Target, ATP synthase epsilon chain from Rhodobacterales: MADTMQFDLVSPERSLHSAQVTRVQLHGEEGEMTVMPNHVPTLTLLRPGFMTVHEGGEVHDYVVTGGFAEIGPDGLTVLAEQASLRADVTTDWIERVIDAAEKAALDAPADIHITMNQRVNHARFLAQQLGITPNI
Starting antibody, heavy then light chain, each numbered sequentially from its own first residue: VH: EVQLVQSGAEVKKPGESLKISCKGSGYGSAFLLIGWVRQMPGKGLEWMGIIFPQFLIIRYSPSFQGQVTISADKSISTAYLQWSSLKASDTAMYYCARIRLLKFLRIFWGQGTLVTVSS VL: DIVMTQSPDSLAVSLGERATINCKSSQSLYNSDRGENYLAWYQQKPGQPPKLLIYWASTRKSGVPDRFSGSGSGTDFTLTISSLQAEDVAVYYCQQLYLIQWTFGQGTKVEIK

Co-folded model of the target and the binder:
Amino acid sequence: MADTMQFDLVSPERSLHSAQVTRVQLHGEEGEMTVMPNHVPTLTLLRPGFMTVHEGGEVHDYVVTGGFAEIGPDGLTVLAEQASLRADVTTDWIERVIDAAEKAALDAPADIHITMNQRVNHARFLAQQLGITPNI
Amino acid sequence: EVQLVQSGAEVKKPGESLKISCKGSGYGSAFLLIGWVRQMPGKGLEWMGIIFPQFLIIRYSPSFQGQVTISADKSISTAYLQWSSLKASDTAMYYCARIRLLKFLRIFWGQGTLVTVSS
Amino acid sequence: DIVMTQSPDSLAVSLGERATINCKSSQSLYNSDRGENYLAWYQQKPGQPPKLLIYWASTRKSGVPDRFSGSGSGTDFTLTISSLQAEDVAVYYCQQLYLIQWTFGQGTKVEIK
Repeated sequence: MADTMQFDLVSPERSLHSAQVTRVQLHGEEGEMTVMPNHVPTLTLLRPGFMTVHEGGEVHDYVVTGGFAEIGPDGLTVLAEQASLRADVTTDWIERVIDAAEKAALDAPADIHITMNQRVNHARFLAQQLGITPNI
Repeated sequence: EVQLVQSGAEVKKPGESLKISCKGSGYGSAFLLIGWVRQMPGKGLEWMGIIFPQFLIIRYSPSFQGQVTISADKSISTAYLQWSSLKASDTAMYYCARIRLLKFLRIFWGQGTLVTVSS
Repeated sequence: DIVMTQSPDSLAVSLGERATINCKSSQSLYNSDRGENYLAWYQQKPGQPPKLLIYWASTRKSGVPDRFSGSGSGTDFTLTISSLQAEDVAVYYCQQLYLIQWTFGQGTKVEIK
């Protein structure tokens, strides 16, 4: 039927999803993009946001707090800092994401302080996109 | 093809600091996922930690947390392993290794850096 | 962390005889979505970095002699050298890649009897 490609979603601790998929929509550093089979080789940083995976007529929505993607003709691997199915995201989950980002920023060396604060801001913006008002 | 080139062998005394390097080149080197592995003389391979330079994420093995510092300079595709105060027990071969995500069972090893710490 | 346990710690085998090395993981390395076990075998000779022999538990890397084979699934894996040659004297390691935090077995030294 439709051409498929290998999709892998991993975090530093574990594999989160692995499947044959028809396309993946994600937020690359240059904007939103759609990855389909036979995509040119691309390495890109992912912005915090949604990632939509089309698998055999089903659509799976993921929330990704950050990551990068290695894209090639045969497929796509996303390494996410943290990721969850949208349906599984709770206020507690997003609060833990924000808390982790804030703790990392507090502990960060001065030369990366701006970058770490941007990660906190991105996590709070993600909460807003999800329609969640965190208590922190 | 990805190549990892490590800095040369080091002979040090206890108490001295040391920073060794692992420079990547080739496709995908700007998005390195670099791990460090220790091998003490006559012993097996020990995972020390992993760095994701683009996100400033570092994951240490519990045995090495607080014992070494892993860092990177992504502008020159280089990862570092650093001690503030070497011990004789730090005498070992240190390998850097890179995973390529599309073929994530393919690990590219550096040639190793021998560190000898003796008085 | 996934603990990888090899047995035996050392093995002496006559030239031309079969060598068998076992590896056990503390949790399953099988990924049902991919249909593969995330287990690799390495050979390491003194002064050299590890050399990949087998990946996906049973797939021999290109250029590795046919006498090397891997088997097993889930938590129990085996490396077999069907007819030991002099150049096979080395330390062999299993490694899990199921979690990105790589862990290795403690190694098995293979010697000529």

The structures and the verdicts on binding below are all computed estimates of interface quality, and no experiment stands behind any of them.

Q: The starting antibody is the first current lead. Can I order its heavy Phe52 to Met mutant without worrying about losing binding?

A: Yes, binding is predicted to hold about steady, though the current lead stays as it is. Phe52 sits in CDR-H2 and packs against the target's Pro12 and Leu79. Met52 keeps the Leu79 contact but loses Pro12. A likely reason for the small effect is that Met, like Phe, is large and nonpolar, so it still suits a greasy neighbour.

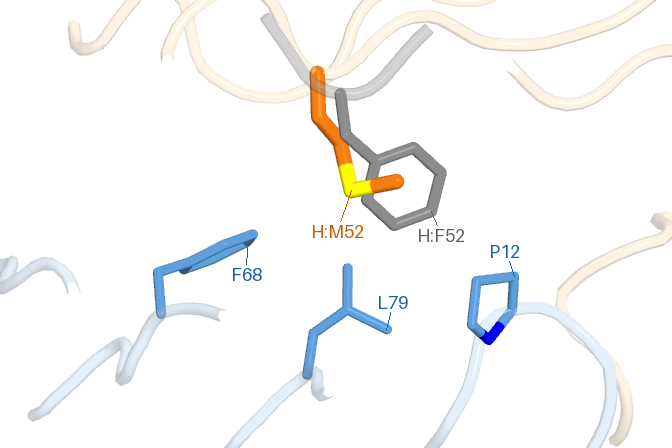
Heavy Phe52 to Met, with the old side chain in gray, the new one in orange and the target's Pro12, Phe68 and Leu79 in blue. Only one of the repeated predictions is pictured each time, with dashes for its possible hydrogen bonds; the description keeps to bonds found in a majority of the models.

Q: How does combining heavy Gly28 to Ala, heavy Leu101 to Ile and light Tyr98 to Phe alter the way the binder recognises the target?

A: Recognition is predicted to worsen, and the current lead is kept. Leu101, in CDR-H3, packs on the target's Phe68, Glu70, Thr77 and Leu79, and its backbone hydrogen-bonds to Glu70 and Thr77. Gly28 in CDR-H1 and Tyr98 in CDR-L3 make only slight contact, with Leu43 and Ser15 respectively. The mutant cannot be placed on the target with confidence, so its new contacts can't be read. Leu101 has the most to lose, but the three mutations come together and none can be singled out.

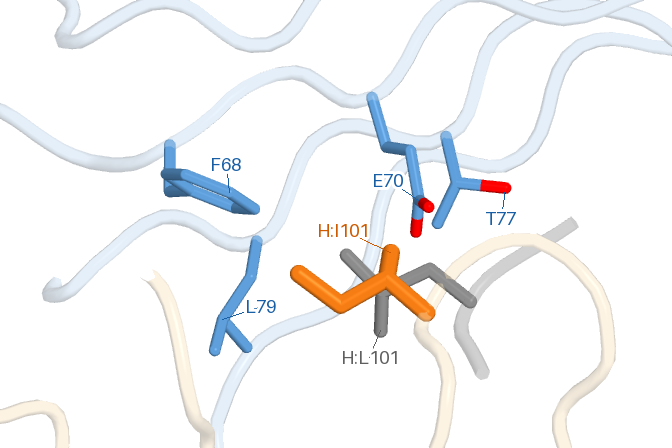
Heavy Leu101 to Ile, beside the target's Phe68, Glu70, Thr77 and Leu79.

Q: Comment on whether heavy Arg59 to Leu favours or disfavours binding to the target.

A: It is predicted to disfavour binding, so Arg59 stays in the current lead. This CDR-H2 residue forms a salt bridge with the target's Glu13. Leu has no charge to offer in return, which probably explains the loss. The model finds no reliable placement for the mutant, so there are no new contacts to compare.

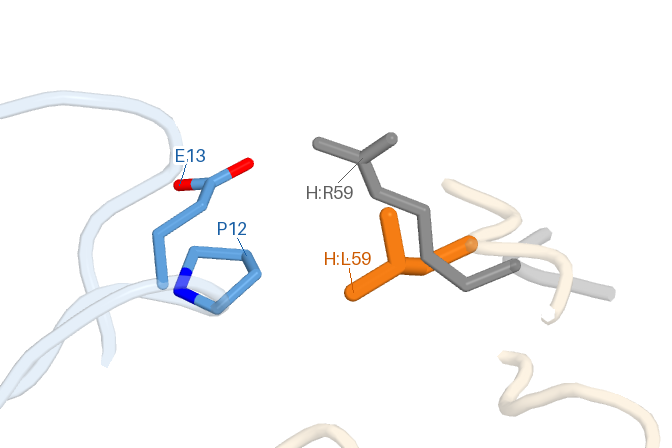
Heavy Arg59 to Leu, beside the target's Pro12 and Glu13.

Q: Is the triple mutant heavy Gly28 to Ile, heavy Phe31 to Tyr and heavy Gln54 to Ile deleterious to binding of the target?

A: No; it is predicted to be advantageous, and all three mutations carry forward into the current lead. In CDR-H1, Gly28 only grazes the target's Leu43, while Ile28 packs on Leu43 and Phe68. Phe31 touches Leu43, Thr44, Leu45 and Phe68; Tyr31 keeps Leu45 and Phe68. In CDR-H2, Gln54 packs on Leu45, whereas Ile54 packs on Gly67 and Phe68, and its backbone hydrogen-bonds to Arg119. Nearby, heavy Phe55 gains Pro12, but heavy Ile57 loses Glu81 and heavy Leu102 loses Leu76. The two isoleucines plausibly help by adding nonpolar surface beside a nonpolar patch, though the gain belongs to the trio as a whole.

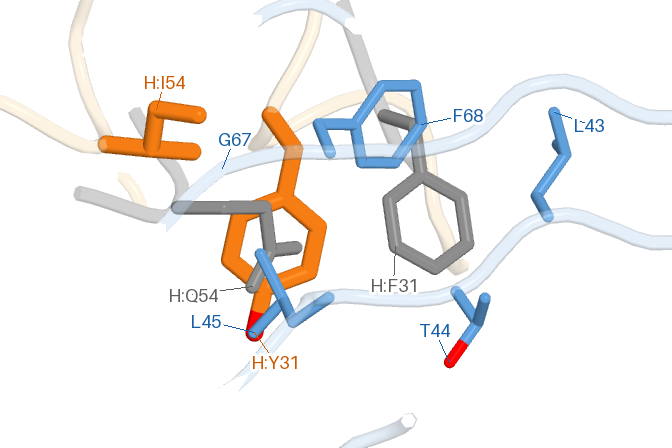
Heavy Phe31 to Tyr and Gln54 to Ile, beside the target's Leu43, Thr44, Leu45, Gly67 and Phe68.

Q: Can I order the light Asp33 to Gln mutant without worrying about losing binding?

A: Yes, binding is predicted to hold about steady, and the current lead keeps Asp33. This CDR-L1 residue packs on the target's Ser18, and Gln33 only brushes it. Elsewhere, heavy Leu102 gains Leu76 while heavy Ile54 loses Gly67. The negative charge at position 33 has no positive partner among its listed contacts, which may be why removing it costs so little.

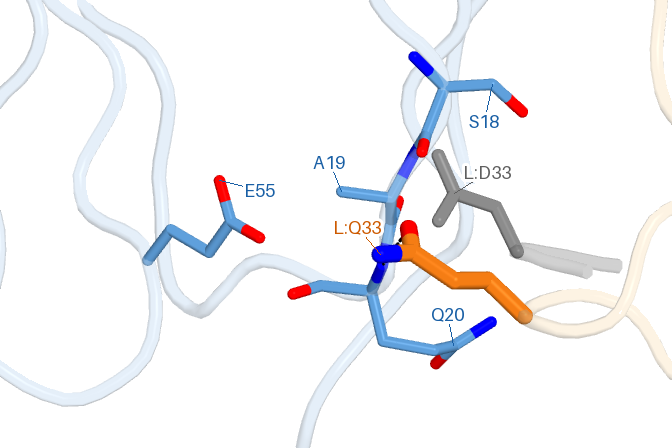
Light Asp33 to Gln, with the old binder laid onto the new pose, beside the target's Ser18, Ala19, Gln20 and Glu55.

Q: How does heavy Phe55 to Arg alter the way the binder recognises the target?

A: Recognition is predicted to worsen greatly, and Phe55 stays in the current lead. From CDR-H2, Phe55 packs on the target's Pro12, Gly67, Leu79, Ala80 and Glu81. With Arg55 no dependable pose emerges, so the damage can't be traced contact by contact. The likely cause is the swap of a nonpolar ring for a charged chain at a mostly nonpolar site.

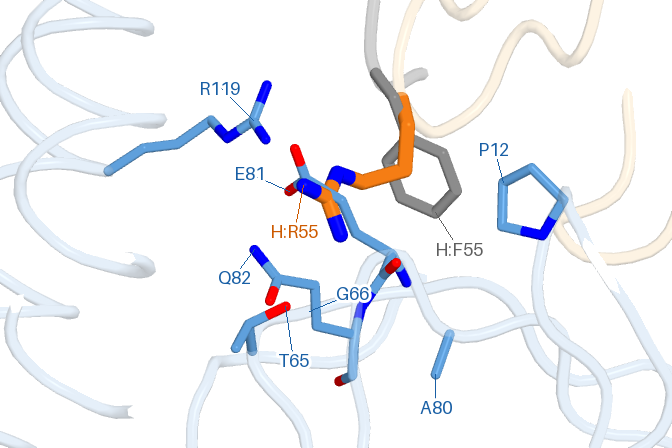
Heavy Phe55 to Arg, with the mutant laid onto the earlier design's pose, beside the target's Pro12, Thr65, Gly66, Ala80, Glu81, Gln82 and Arg119.

Q: Comment on whether light Ile100 to Phe favours or disfavours binding to the target.

A: It is predicted to favour binding, and Phe100 joins the current lead. In CDR-L3, Ile100 packs on the target's Pro12; Phe100 keeps that contact and adds Leu79. Heavy Leu102 also gains Leu76, and light Leu99 gains Arg14. The larger nonpolar side chain probably helps by covering more of the nonpolar surface.

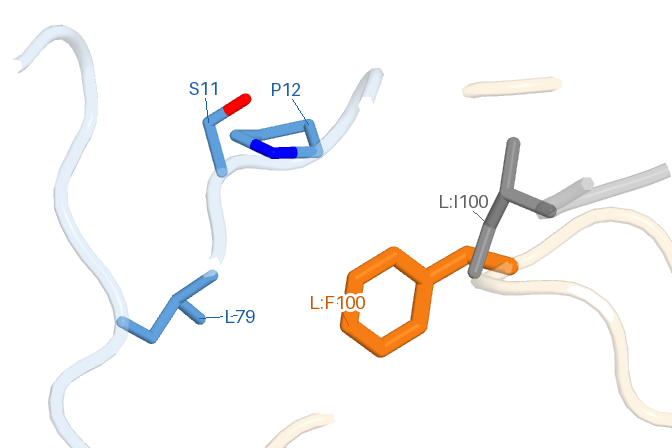
Light Ile100 to Phe, beside the target's Ser11, Pro12 and Leu79.

Q: Is heavy Leu101 to Val deleterious to binding of the target?

A: Yes, it is predicted to be deleterious, so Leu101 remains in the current lead. Leu101 packs on the target's Phe68, Thr77 and Leu79, with backbone hydrogen bonds to Glu70 and Thr77. Val101 keeps only the packing on Thr77 and Leu79. Heavy Ile57 gains Pro12, but heavy Leu33 loses Leu79, and heavy Leu102 loses its backbone bond to Glu70 and its contact with Ile71. Val is shorter than Leu, which may be why it fills this spot less well.

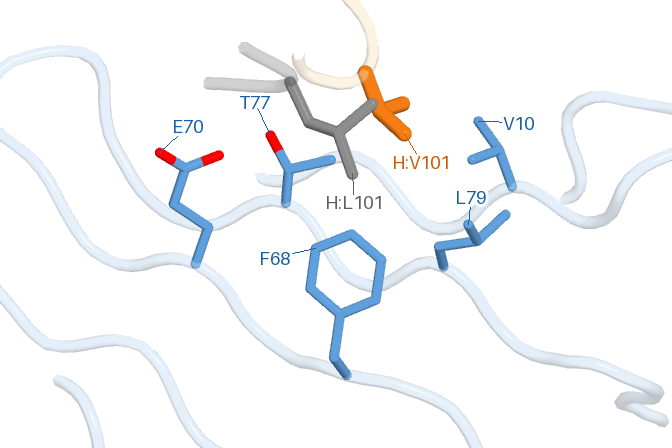
Heavy Leu101 to Val, beside the target's Val10, Phe68, Glu70, Thr77 and Leu79.

Q: Can I order the light Arg34 to Thr mutant without worrying about losing binding?

A: No, binding is predicted to drop, and the current lead keeps Arg34. This CDR-L1 residue packs on the target's Gln6 and forms a salt bridge with Asp8. Thr34 only skims Gln6 and Ser18. Heavy Leu32 picks up Phe68, while heavy Arg100 stops packing on Glu70. The likely reason is that Thr is short and uncharged, so Asp8 loses its charged partner.

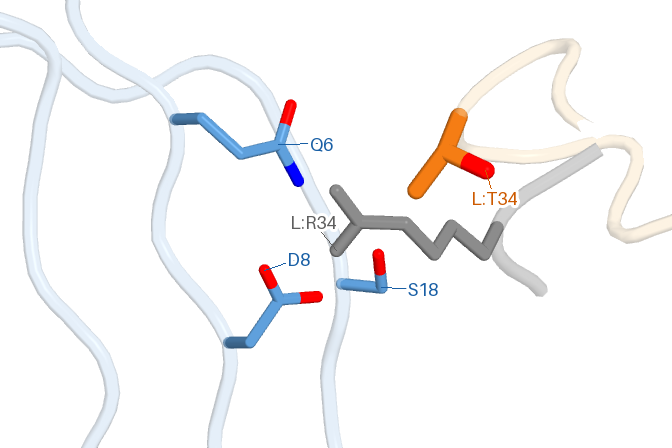
Light Arg34 to Thr, beside the target's Gln6, Asp8 and Ser18.

Q: How does heavy Phe55 to Gln alter the way the binder recognises the target?

A: Recognition is predicted to worsen greatly, and the current lead is unchanged. Phe55 here packs on the target's Pro12, Gly66, Gly67, Leu79, Ala80 and Glu81, and the mutant again has no trustworthy pose. Gln is neutral, so an unwelcome charge cannot be the whole story for this position. Losing the nonpolar ring is the likelier common cause.

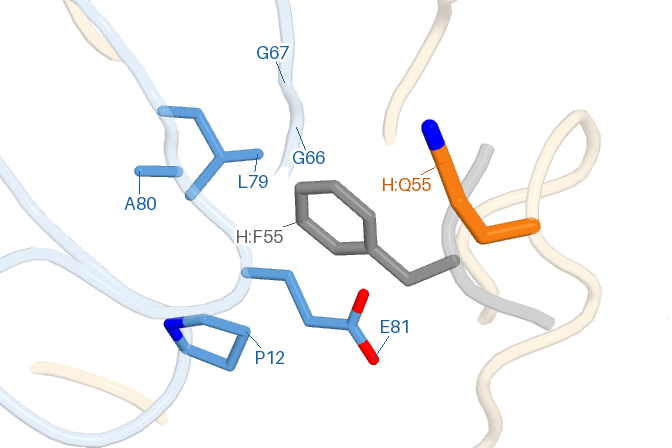
Heavy Phe55 to Gln, with the mutant laid onto the earlier design's pose, beside the target's Pro12, Gly66, Gly67, Leu79, Ala80 and Glu81.

Q: Comment on whether heavy Ile54 to Arg favours or disfavours binding to the target.

A: It is predicted to disfavour binding, so Ile54 stays. Ile54 packs on the target's Leu45, Gly67 and Phe68; Arg54 keeps only Leu45. Heavy Tyr31 gains Leu43 and Phe68 and light Leu99 gains Glu13, but heavy Arg100 loses its packing on Glu70 and heavy Leu102 loses Ile71. A charged side chain probably sits poorly against this nonpolar patch.

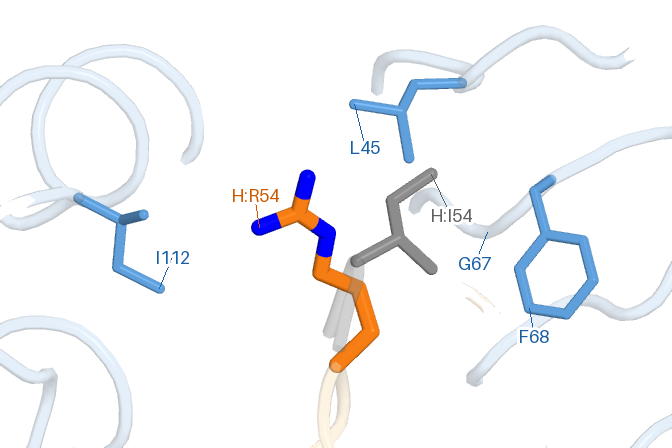
Heavy Ile54 to Arg, beside the target's Leu45, Gly67, Phe68 and Ile112.

Q: Is light Asp33 to Gly deleterious to binding of the target?

A: No; it is predicted to be advantageous, and Gly33 enters the current lead. Asp33 only grazes the target's Ser18, and Gly33 makes similarly faint contact with Gln6, Ser18, Ala19 and Gln20. Heavy Tyr31 gains Leu43, Thr44 and Phe68. Against that, heavy Ile28 loses Leu43, heavy Ile54 loses Leu45 and heavy Leu101 loses its backbone bond to Thr77. These mixed changes don't clearly explain the gain. Since Gln33 also removes the charge without helping, glycine's small size may matter more.

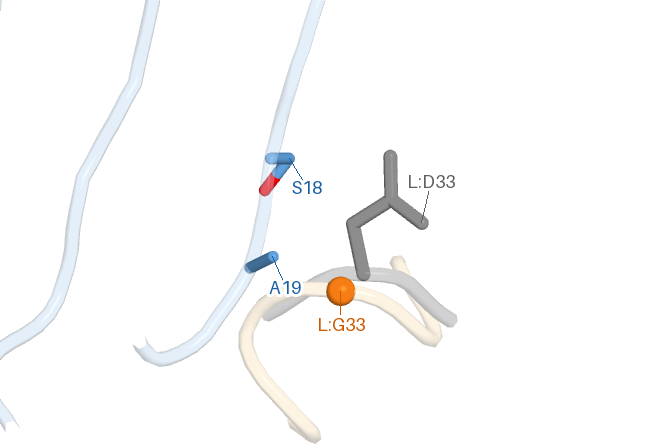
Light Asp33 to Gly, with the old binder laid onto the new pose, beside the target's Ser18 and Ala19.

Q: Can I order the heavy Leu32 to Arg mutant without worrying about losing binding?

A: No, binding is predicted to drop, and Leu32 is retained. Leu32, in CDR-H1, has no lasting contact with the target, while Arg32 forms a salt bridge with Glu70. Yet heavy Tyr31 loses Leu43 and Thr44, and heavy Arg59 loses its salt bridge with Glu13; heavy Ile28 gains Leu43. Glu70 is already paired with heavy Arg100, so a second positive charge may add too little to cover those losses.

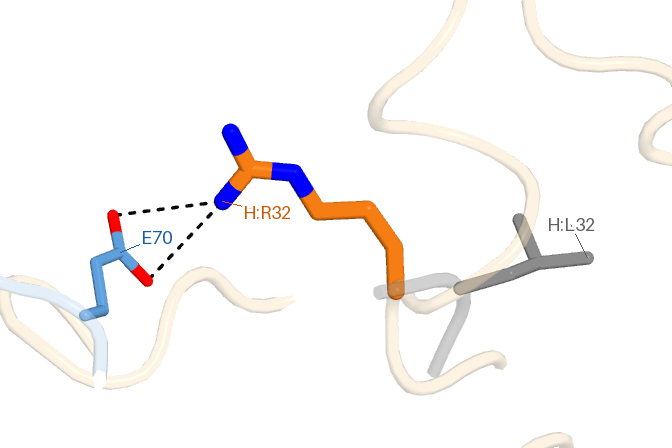
Heavy Leu32 to Arg, beside the target's Glu70.

Q: How does combining heavy Tyr31 to Phe, heavy Leu32 to Arg and light Asn31 to His alter the way the binder recognises the target?

A: Recognition is predicted to worsen greatly, and none of the three is kept. Tyr31 packs on the target's Leu43, Thr44, Leu45 and Phe68, but Phe31 holds only Leu45. Arg32 again bridges to Glu70. In CDR-L1, Asn31 hydrogen-bonds to Ser18, and His31 has no stable contact. Heavy Arg100 and Leu102 also lose packing on Glu70 and Ile71, outweighing small gains by heavy Ile28 and Leu101. Leu32 to Arg is harmful alone, but the shares of the other two can't be separated.

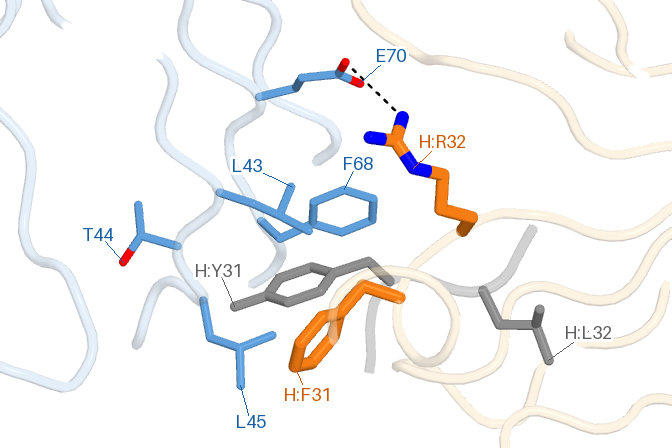
Heavy Tyr31 to Phe and Leu32 to Arg, beside the target's Leu43, Thr44, Leu45, Phe68 and Glu70.

Q: Comment on whether heavy Leu101 to Val, now alongside light Gly33, favours or disfavours binding to the target.

A: It is predicted to disfavour binding, and Leu101 stays. Val101 still packs on the target's Phe68, Thr77 and Leu79, but loses its packing on Glu70 and its backbone bond there. Heavy Tyr31, Leu33 and Leu102 lose Thr44, Leu79 and Ile71 respectively. The shorter side chain again seems the likeliest reason.

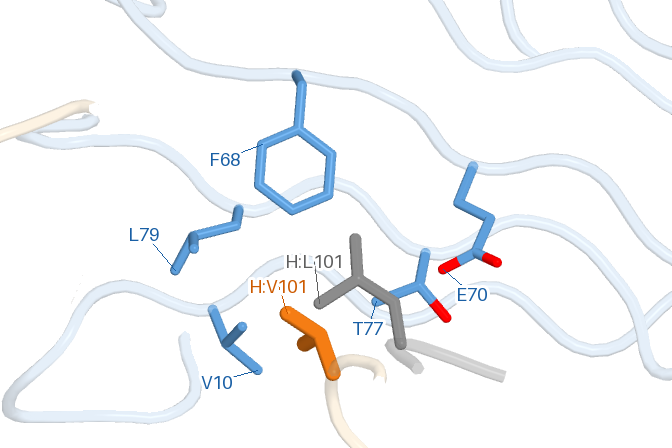
Heavy Leu101 to Val, beside the target's Val10, Phe68, Glu70, Thr77 and Leu79.

Q: Is the triple mutant heavy Tyr31 to Phe, heavy Leu101 to Val and light Asn31 to His deleterious to binding of the target?

A: Yes, it is predicted to be strongly deleterious, and the current lead stands. Phe31 loses the target's Thr44, Val101 loses both its contacts with Glu70, and His31 merely grazes Ser15 and Ser18 where Asn31 hydrogen-bonds to Ser18. Heavy Ile28 gains Leu43, while heavy Arg100 and Leu102 lose packing on Glu70 and Ile71. Leu101 to Val does harm alone; what the other two add can't be divided between them.

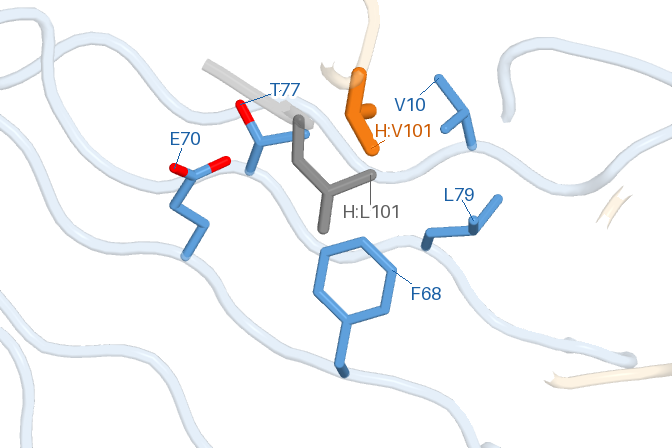
Heavy Leu101 to Val within the triple mutant, beside the target's Val10, Phe68, Glu70, Thr77 and Leu79.

Q: Can I order the triple mutant heavy Tyr31 to Phe, heavy Leu32 to Arg and heavy Leu101 to Val without worrying about losing binding?

A: No, binding is predicted to drop sharply, and the current lead is unchanged. Phe31 loses the target's Thr44, Arg32 finds no stable partner, and Val101 keeps Phe68 and Leu79 but loses Glu70 and Thr77. Heavy Leu102 also loses Ile71 and Leu76. Arg32 and Val101 are each harmful alone, while the part played by Phe31 remains unknown.

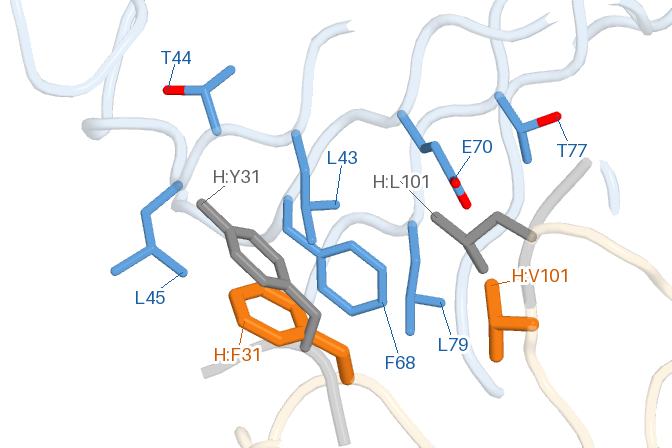
Heavy Tyr31 to Phe and Leu101 to Val, beside the target's Leu43, Thr44, Leu45, Phe68, Glu70, Thr77 and Leu79.

The overall best is therefore the lead carrying heavy Ile28, Tyr31 and Ile54 with light Gly33 and Phe100, and it is predicted to be far better than the starting antibody: VH: EVQLVQSGAEVKKPGESLKISCKGSGYISAYLLIGWVRQMPGKGLEWMGIIFPIFLIIRYSPSFQGQVTISADKSISTAYLQWSSLKASDTAMYYCARIRLLKFLRIFWGQGTLVTVSS VL: DIVMTQSPDSLAVSLGERATINCKSSQSLYNSGRGENYLAWYQQKPGQPPKLLIYWASTRKSGVPDRFSGSGSGTDFTLTISSLQAEDVAVYYCQQLYLFQWTFGQGTKVEIK

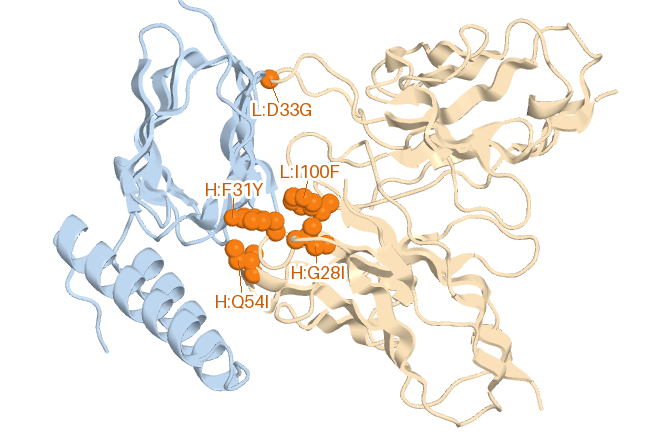
The whole final complex, with the target in pale blue, the binder in pale orange and the side chains that differ from the start as orange spheres.

What does this target want from a binder? Above all, the predictions favour nonpolar side chains against the patch formed by its Pro12, Leu43, Leu45, Phe68 and Leu79. Heavy Phe55 looks hardest to replace, since both Arg and Gln are predicted to be very costly. Heavy Leu101 should stay Leu: Val is worse in both backgrounds, and Ile appears only in a losing combination. Heavy position 54 favours Ile over Arg, and light position 100 favours Phe over Ile. Heavy position 52 is more forgiving, accepting Phe or Met.

Around that patch, the predictions favour positive charges facing acidic partners: heavy Arg59 with Glu13 and light Arg34 with Asp8. Heavy Arg100 pairs with Glu70 too, but is never mutated here. A new salt bridge is no guarantee of improvement, as heavy Leu32 to Arg shows.

Light position 33 favours small Gly, with Asp and Gln about equal behind it. Keeping heavy Tyr31 and light Asn31 is the cautious choice, because their replacements appear only in losing combinations. Heavy Ile28 is supported only as part of a winning trio. The main things to avoid are polar or charged replacements on the nonpolar patch, a shortened side chain at heavy 101, and the loss of an arginine that faces an acid.